Nanobody variants against an ArpU family regulator

The target is an ArpU family transcriptional regulator from Paenibacillus, or possibly one domain of it. The site is formed by two helical stretches and the loop that follows the second, and has a largely nonpolar middle with charged residues around it.

Target sequence: MSKDVRAPLEKLFSRYRLYKRSERMKSPTIETKITPSYEQRLHGNTNTISKPVEDAVLREIEITERRRSYISTVEKAVEMLDEPEREIIEMRYMQKDYICDYHVYDQLGIGNPTYRRRRDAAMERLNVLLETVIMDERSIV

The binder is a nanobody of 115 residues, which starts as: QLQLVESGGGLVQAGGSMRLSCAASRNVDDVPVGWHRQAPGKQRELVAKIFTEFTIYADSVKGRFTISRDNTKNTVYLQMNSLKVEDTAVYYCAAFFAETQETYWGQGTQVTVSS

The two are predicted to dock like this:
Amino acid sequence: MSKDVRAPLEKLFSRYRLYKRSERMKSPTIETKITPSYEQRLHGNTNTISKPVEDAVLREIEITERRRSYISTVEKAVEMLDEPEREIIEMRYMQKDYICDYHVYDQLGIGNPTYRRRRDAAMERLNVLLETVIMDERSIV
Amino acid sequence: QLQLVESGGGLVQAGGSMRLSCAASRNVDDVPVGWHRQAPGKQRELVAKIFTEFTIYADSVKGRFTISRDNTKNTVYLQMNSLKVEDTAVYYCAAFFAETQETYWGQGTQVTVSS
Repeated sequence: MSKDVRAPLEKLFSRYRLYKRSERMKSPTIETKITPSYEQRLHGNTNTISKPVEDAVLREIEITERRRSYISTVEKAVEMLDEPEREIIEMRYMQKDYICDYHVYDQLGIGNPTYRRRRDAAMERLNVLLETVIMDERSIV
Repeated sequence: QLQLVESGGGLVQAGGSMRLSCAASRNVDDVPVGWHRQAPGKQRELVAKIFTEFTIYADSVKGRFTISRDNTKNTVYLQMNSLKVEDTAVYYCAAFFAETQETYWGQGTQVTVSS
């Protein structure tokens, strides 16, 4: 398996884990407060600073939606893998905590050569599926 | 099993616009779908690809072409603006299924840009 395929995908999964962690930390009320923020009553300033505040809120909504789409797209692509390959990718790259290759193939009860072959095949399939995500400049948020 | 049918091609003057349609015989919301083109004597090249909301474009068409989809109609579109003579080609729709590693191709639609 070439470094050209593995490195971009590992970077993609690193970003996936970062976004997933960020989304677990978010309050559900952030989205429900977006409209009420236009009615902020501090200093009676609903008319004086509403444009800069509104622009910041709209940018946060856009970033949040982009990150959620990134997460869901990566998860959708991984779901399309055959079960043995999907299980490897999920354990190795999509968990909260770092898990090394040894722990993955040891826990799955398979040998390192079989593990590497399946992992590399999965990564090649994912490169085709996720090319748009890797290459779309907007995916870098 | 999957059939892809392109339509919307034809003759257009340089600077003009055209929209291609790729109708799928079944749902393709969950797979990458792309437009490719092949000019006479040249290799087939990717023009644009879409998977979920993420898109990529060939450098030669960035800013002029837009790929989009309508999931209610199982259709992927290619809006082509500011057309140039070098955009003349047969345009093909393709969908990739990772589970089977199969790429399905349509039969193509001719786009001819005259000066």

Numbering runs sequentially along each chain and follows no antibody scheme. The binder's CDR2 loop lies across both stretches, around target Thr73 and Thr132, while CDR1 reaches target Lys76, Met80 and Leu129, and CDR3 meets target Arg125, Val128 and Leu129. All the structures are computed, and each binding outcome is a prediction from the modelled interface rather than a measurement.

In the first round, introduce Phe54Asn/Ile56Met and what you get is a large decline in predicted binding. In the starting design, binder Phe54 spans the site, touching target Tyr70 and Thr73 on one side and Thr132 and Val133 on the other, while binder Ile56 rests on target Glu131, Thr132 and Met135. The variant cannot be placed reliably, but a small polar amide is probably a poor substitute for that ring. The start remains the running best.

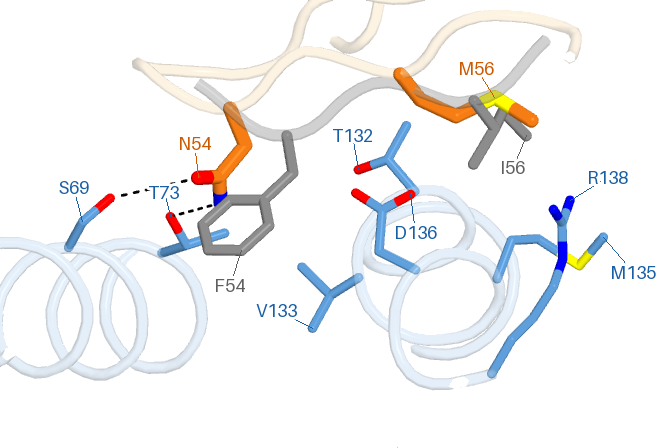
Phe54Asn/Ile56Met near target Thr73, Thr132, Val133 and Met135, with old side chains in gray, new ones in orange and target residues in blue. These views use one predicted model apiece and draw its polar contacts as dashes; a bond that most other predictions lack is treated as absent in the text.

If Asp30Trp/Thr52His is applied to the binder, predicted binding goes down sharply. Binder Asp30 in CDR1 forms a salt bridge with target Lys76, and binder Thr52 in CDR2 hydrogen bonds to target Thr73. The new contacts are uncertain, but tryptophan cannot supply the negative charge, and histidine may be too bulky to take over from the threonine hydroxyl.

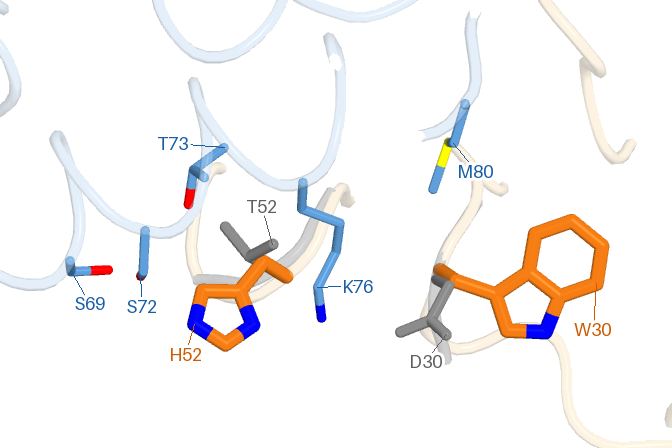
Asp30Trp/Thr52His laid onto the earlier design's pose, beside target Thr73, Lys76 and Met80.

After Phe54Lys/Phe96Lys, the binder is expected to bind far more loosely. It gives up both the CDR2 ring that spans the site and the CDR3 ring lying on target Val128, and no dependable pose emerges. Burying lysines against these largely nonpolar surfaces would presumably strip water from their charges with little in return.

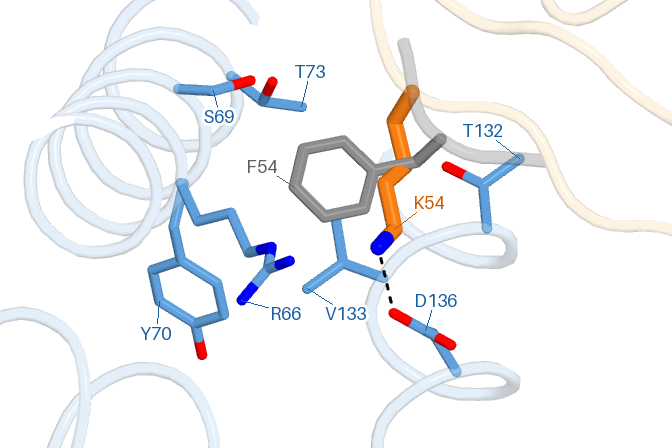
Phe54Lys among target Arg66, Tyr70, Thr73, Thr132 and Val133.

Computationally, the binder carrying Pro32Leu/Phe96Val compares favorably with the running best. In CDR1, Pro32 touches target Leu129, whereas the leucine settles on target Val128, which the shortened side chain at binder position 96 now only grazes. The leucine may be taking over surface that the ring vacates. Elsewhere, binder Glu53 gains a backbone hydrogen bond to target Arg138, though some packing goes, including that of binder Phe51 on target Met80. Both substitutions are carried forward.

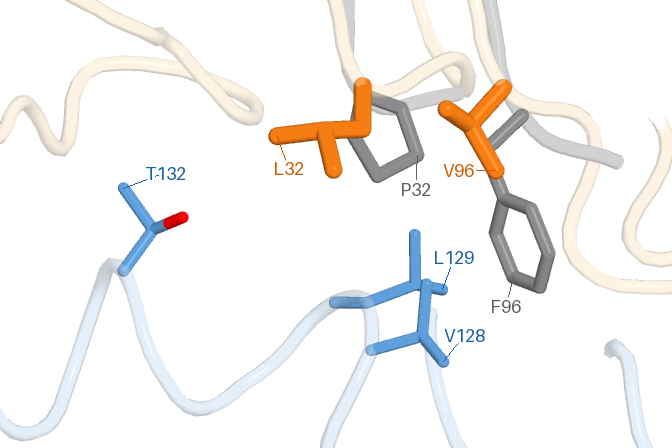
Pro32Leu/Phe96Val beside target Val128, Leu129 and Thr132.

The Phe54Thr/Thr55Tyr variant is predicted to lose much of its affinity for the target. Binder Thr55 makes a backbone hydrogen bond to target Asp136, which another side chain could in principle preserve. The likelier problem is that threonine at binder position 54 is too short to cover the surface under the ring, although there is no trustworthy pose to confirm it.

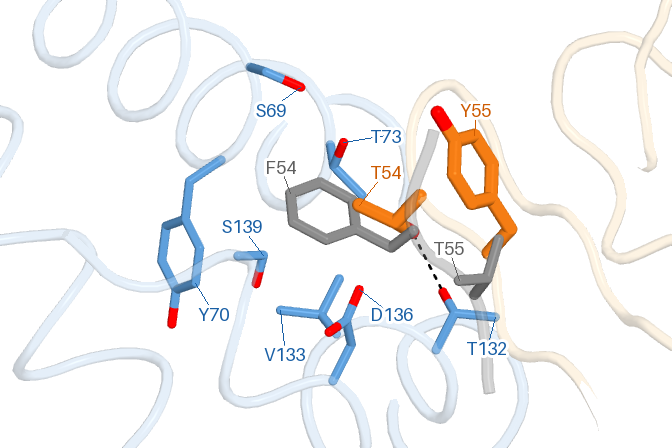
Phe54Thr/Thr55Tyr with target Tyr70, Thr73, Val133 and Asp136.

Introduce Thr55Arg/Ala98Val and what you get is an improvement in predicted binding. In CDR3, Ala98 touches only target Leu129, while the branched valine also reaches target Arg125 and Val128, and neighboring binder Glu99 comes to rest on target Met80. Binder Arg55 keeps the backbone bond to target Asp136 but sits near the like charge of target Arg138, which loses its bond to binder Glu53. The fuller CDR3 packing seems the better explanation, though this round does not separate the substitutions. Both join the running best.

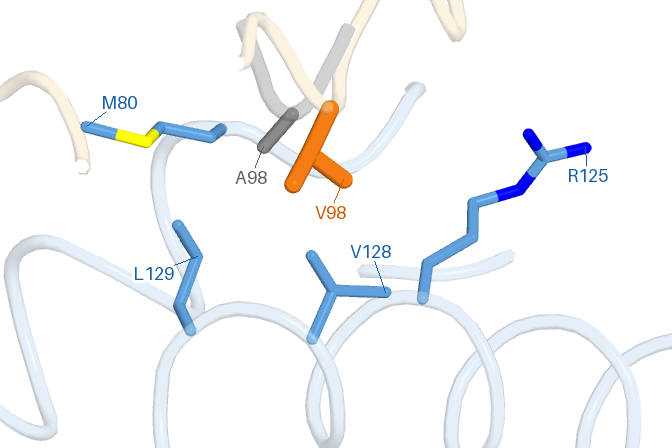
Ala98Val next to target Met80, Arg125, Val128 and Leu129.

If Phe51Leu/Ile56Leu is applied, modelled binding falls a long way. Binder Phe51 is another CDR2 ring that bridges the helices, lying against target Thr73, Ala77, Leu129 and Thr132, and binder Ile56 sits on target Thr132 and Met135. The variant's placement is unresolved. Since both replacements remain hydrophobic, size and shape appear to matter here as well.

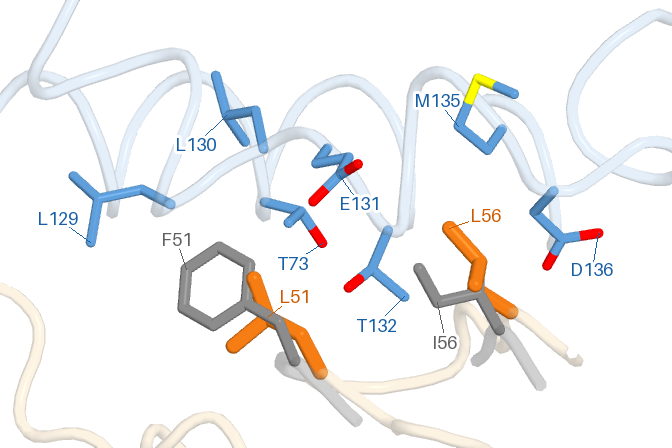
Phe51Leu/Ile56Leu near target Thr73, Leu129, Thr132 and Met135.

After Lys49Leu/Phe54Tyr, the binder is predicted to hold on far more loosely. Leucine cannot form the salt bridge that binder Lys49, in CDR2, makes with target Glu131. Tyrosine keeps the ring at binder position 54 but adds a hydroxyl that may find neither room nor a partner near target Tyr70 and Val133. With no reliable model of the complex, either could be responsible.

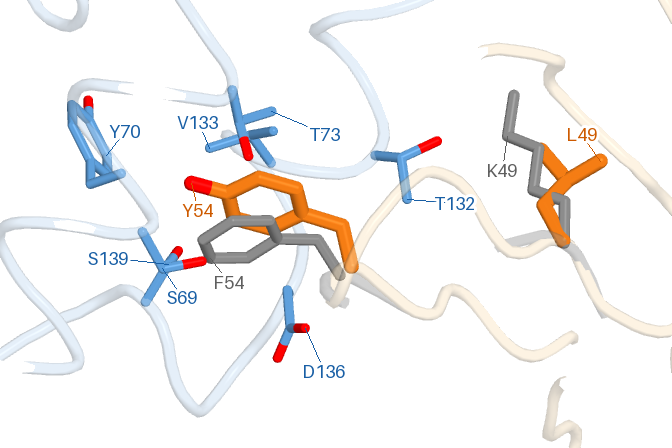
Lys49Leu/Phe54Tyr superimposed on the earlier design's pose, with target Tyr70, Thr73, Thr132 and Val133.

Computationally, the binder carrying Phe54Arg/Glu99Trp compares very unfavorably with the running best. A long cation replaces the CDR2 ring, and a bulky indole replaces the CDR3 glutamate that leans on target Met80. Where they would settle is unclear. Target Asp136 is nearby, but arginine probably suits the ring's mostly uncharged surroundings no better than lysine does.

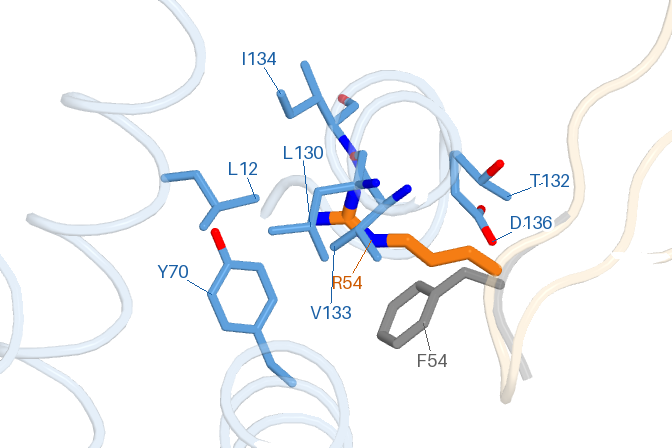
Phe54Arg laid onto the earlier design's pose, among target Tyr70, Leu130, Val133 and Asp136.

The Phe51Leu/Ile56Val variant is expected to lose a great deal of affinity. Binder Leu51 keeps target Thr132 but no longer reaches Thr73, Ala77 or Leu129, whereas binder Val56 retains the isoleucine's partners. Packing also disappears between binder Asp30, Leu32 and Thr52 and target Lys76, Val128 and Thr73, respectively. This suggests that the ring helps seat both CDR1 and CDR2, although the valine may add to the loss.

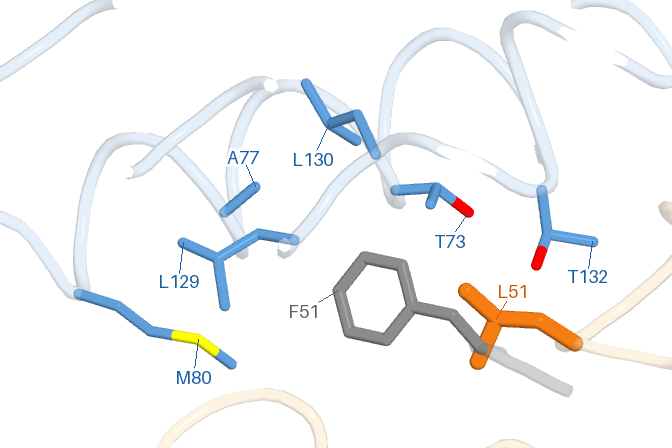
Phe51Leu with target Thr73, Ala77, Leu129 and Thr132.

Introduce Phe51Ile/Phe54Tyr and you get a steep decline in computed binding. Both CDR2 rings that bridge target Thr73 and Thr132 change at once, one to a smaller branched side chain and the other to a more polar ring. No convincing pose results, so a poorer fit between the helices is only an inference.

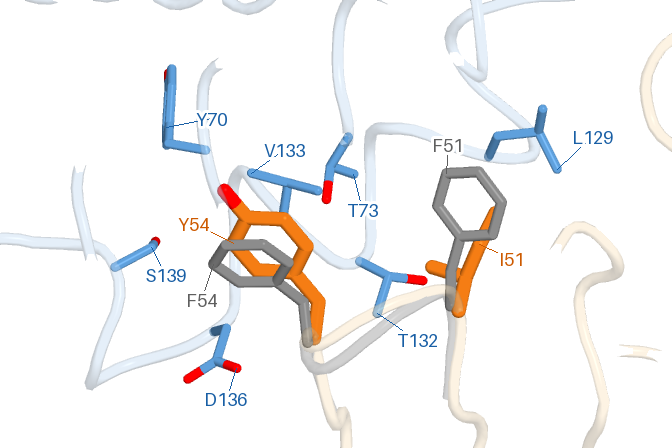
Phe51Ile/Phe54Tyr overlaid on the earlier design's pose, near target Tyr70, Thr73, Leu129 and Val133.

If Leu32Ile/Val98Ala is applied, predicted binding goes down heavily. Binder Ile32 keeps target Val128 and adds Leu129, while binder Ala98 lets go of target Arg125 and Val128 and lies on Met80 and Leu129. Binder Phe51 also slips off target Ala77, and binder Glu99 off target Met80. Thinner coverage of target Val128 may contribute, but these modest shifts do not fully explain so large a drop.

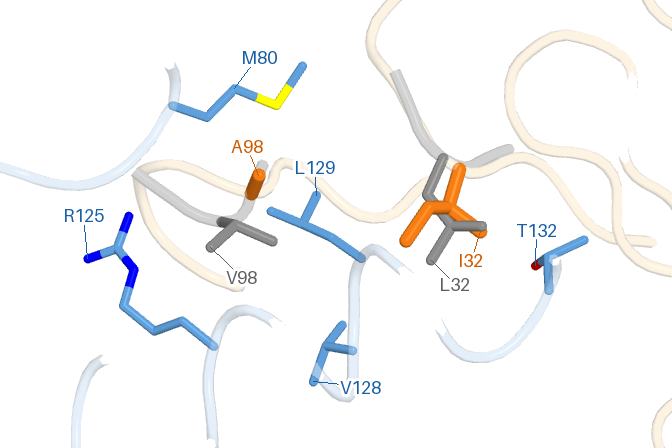
Leu32Ile/Val98Ala beside target Met80, Arg125, Val128 and Leu129.

After Val96Tyr/Val98Ala, the binder is predicted to bind more tightly. Where binder Val96 hardly reaches target Val128, tyrosine lies across both Val128 and Leu129. Binder Ala98 again trades its packing on target Arg125 and Val128 for Met80, but now makes a backbone hydrogen bond to that arginine, and binder Lys49 adds packing against target Glu131. The same alanine appears in the preceding round, so its effect may depend on its neighbors, with the tyrosine ring plausibly covering the surface it leaves open. This variant becomes the running best.

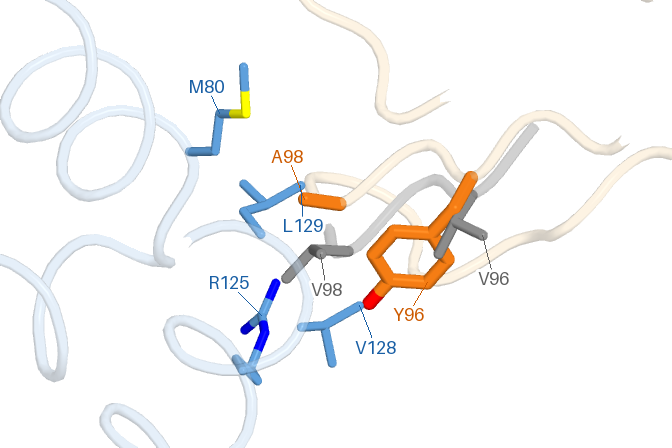
Val96Tyr/Val98Ala beside target Met80, Arg125, Val128 and Leu129.

Computationally, the binder carrying Phe54Thr/Gln101Asp fares far worse than the running best. Binder Thr54 hydrogen bonds to target Thr132 and still touches Val133, but loses the ring's reach to target Ser69, Tyr70, Thr73 and the loop. Binder Glu53 also loses its hydrogen bond to target Ser69. In CDR3, Asp101 stays against target Arg125 as the glutamine does, so the damage seems to lie mainly in CDR2, and new contacts with target Lys76 and Met80 do not offset it.

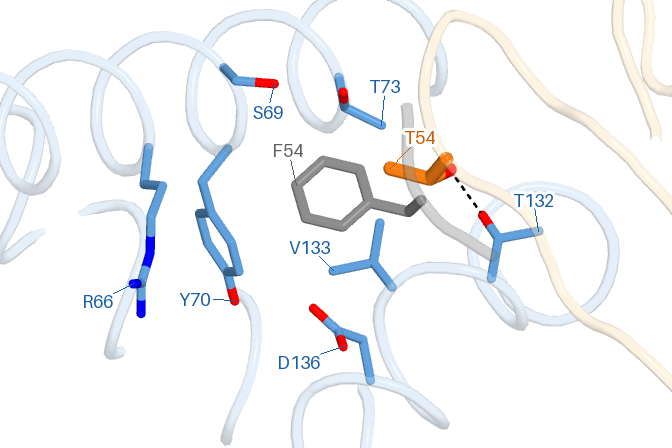
Phe54Thr among target Ser69, Tyr70, Thr73, Thr132 and Val133.

The Phe54Asn/Gln101Glu variant suffers a large loss of predicted affinity. Binder Glu101 adds a salt bridge to target Arg125, and binder Asn54 hydrogen bonds to target Thr73. However, the ring's broad packing shrinks to target Thr132 alone, and binder Arg55 loses its backbone bond to target Asp136. The new polar bonds apparently cannot repay the loss of buried nonpolar surface.

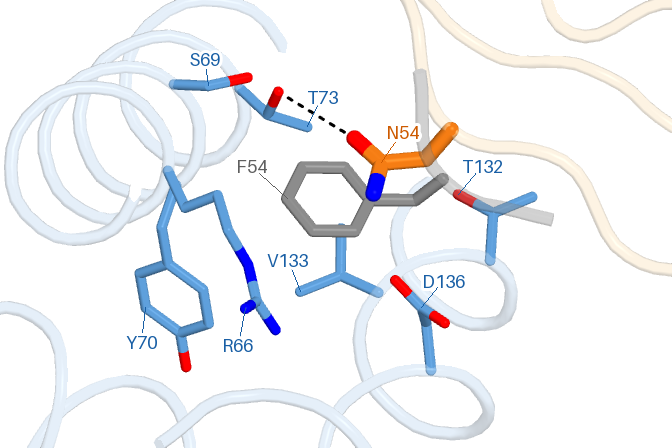
Phe54Asn among target Tyr70, Thr73, Thr132 and Asp136.

Introduce Ile56Val/Gln101Gly and what you get is a decline in predicted binding. Binder Val56 keeps target Thr132 and Met135, but glycine has no side chain to lay along target Arg125 and scarcely meets it. Binder Ala98 and Glu99 both leave target Met80, with the glutamate ending up against the like charge of target Asp82. A less well seated CDR3 is a reasonable reading, though the smaller valine may also play a part. Neither substitution is kept.

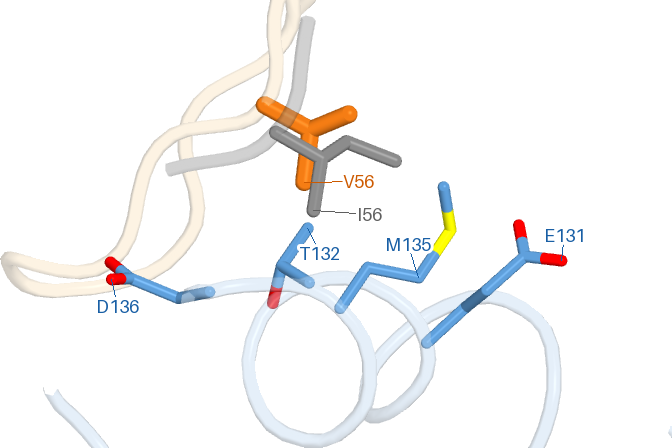
Ile56Val near target Glu131, Thr132, Met135 and Asp136.

The best design overall is the Pro32Leu/Thr55Arg/Phe96Tyr variant of the start, with position 98 back at alanine. It is predicted to bind far better than the start, and its interface is modelled with confidence.

Final sequence: QLQLVESGGGLVQAGGSMRLSCAASRNVDDVLVGWHRQAPGKQRELVAKIFTEFRIYADSVKGRFTISRDNTKNTVYLQMNSLKVEDTAVYYCAAYFAETQETYWGQGTQVTVSS

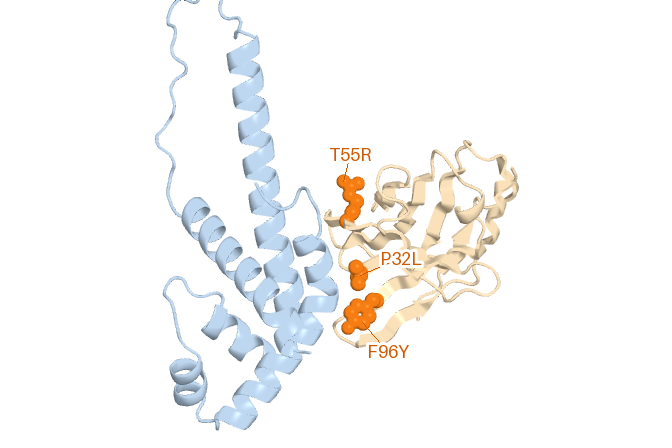
The whole final complex, with the target in pale blue, the binder in pale orange and the side chains that differ from the start as orange spheres.

Above all, the predictions favor phenylalanines at binder positions 51 and 54, bridging the helices around target Thr73 and Thr132. Every variant that alters either ring fares far worse, although each also carries a second substitution. Around the rings, the favored binder pairs Asp30 with target Lys76 and Lys49 with target Glu131, offers the small polar Thr52 to target Thr73, and rests Ile56 on target Met135. Binder position 55 makes its backbone bond to target Asp136 with either threonine or arginine.

Over target Val128 and Leu129, the predictions favor nonpolar coverage shared between CDR1 and CDR3, best supplied here by binder Leu32, Tyr96 and a small Ala98 together, with Gln101 lying along target Arg125. They argue against smaller, more polar or charged replacements for the CDR2 rings, and against trading their packing for hydrogen bonds. More tentatively, they also disfavor giving up the flanking salt bridges or removing the side chain at binder position 101.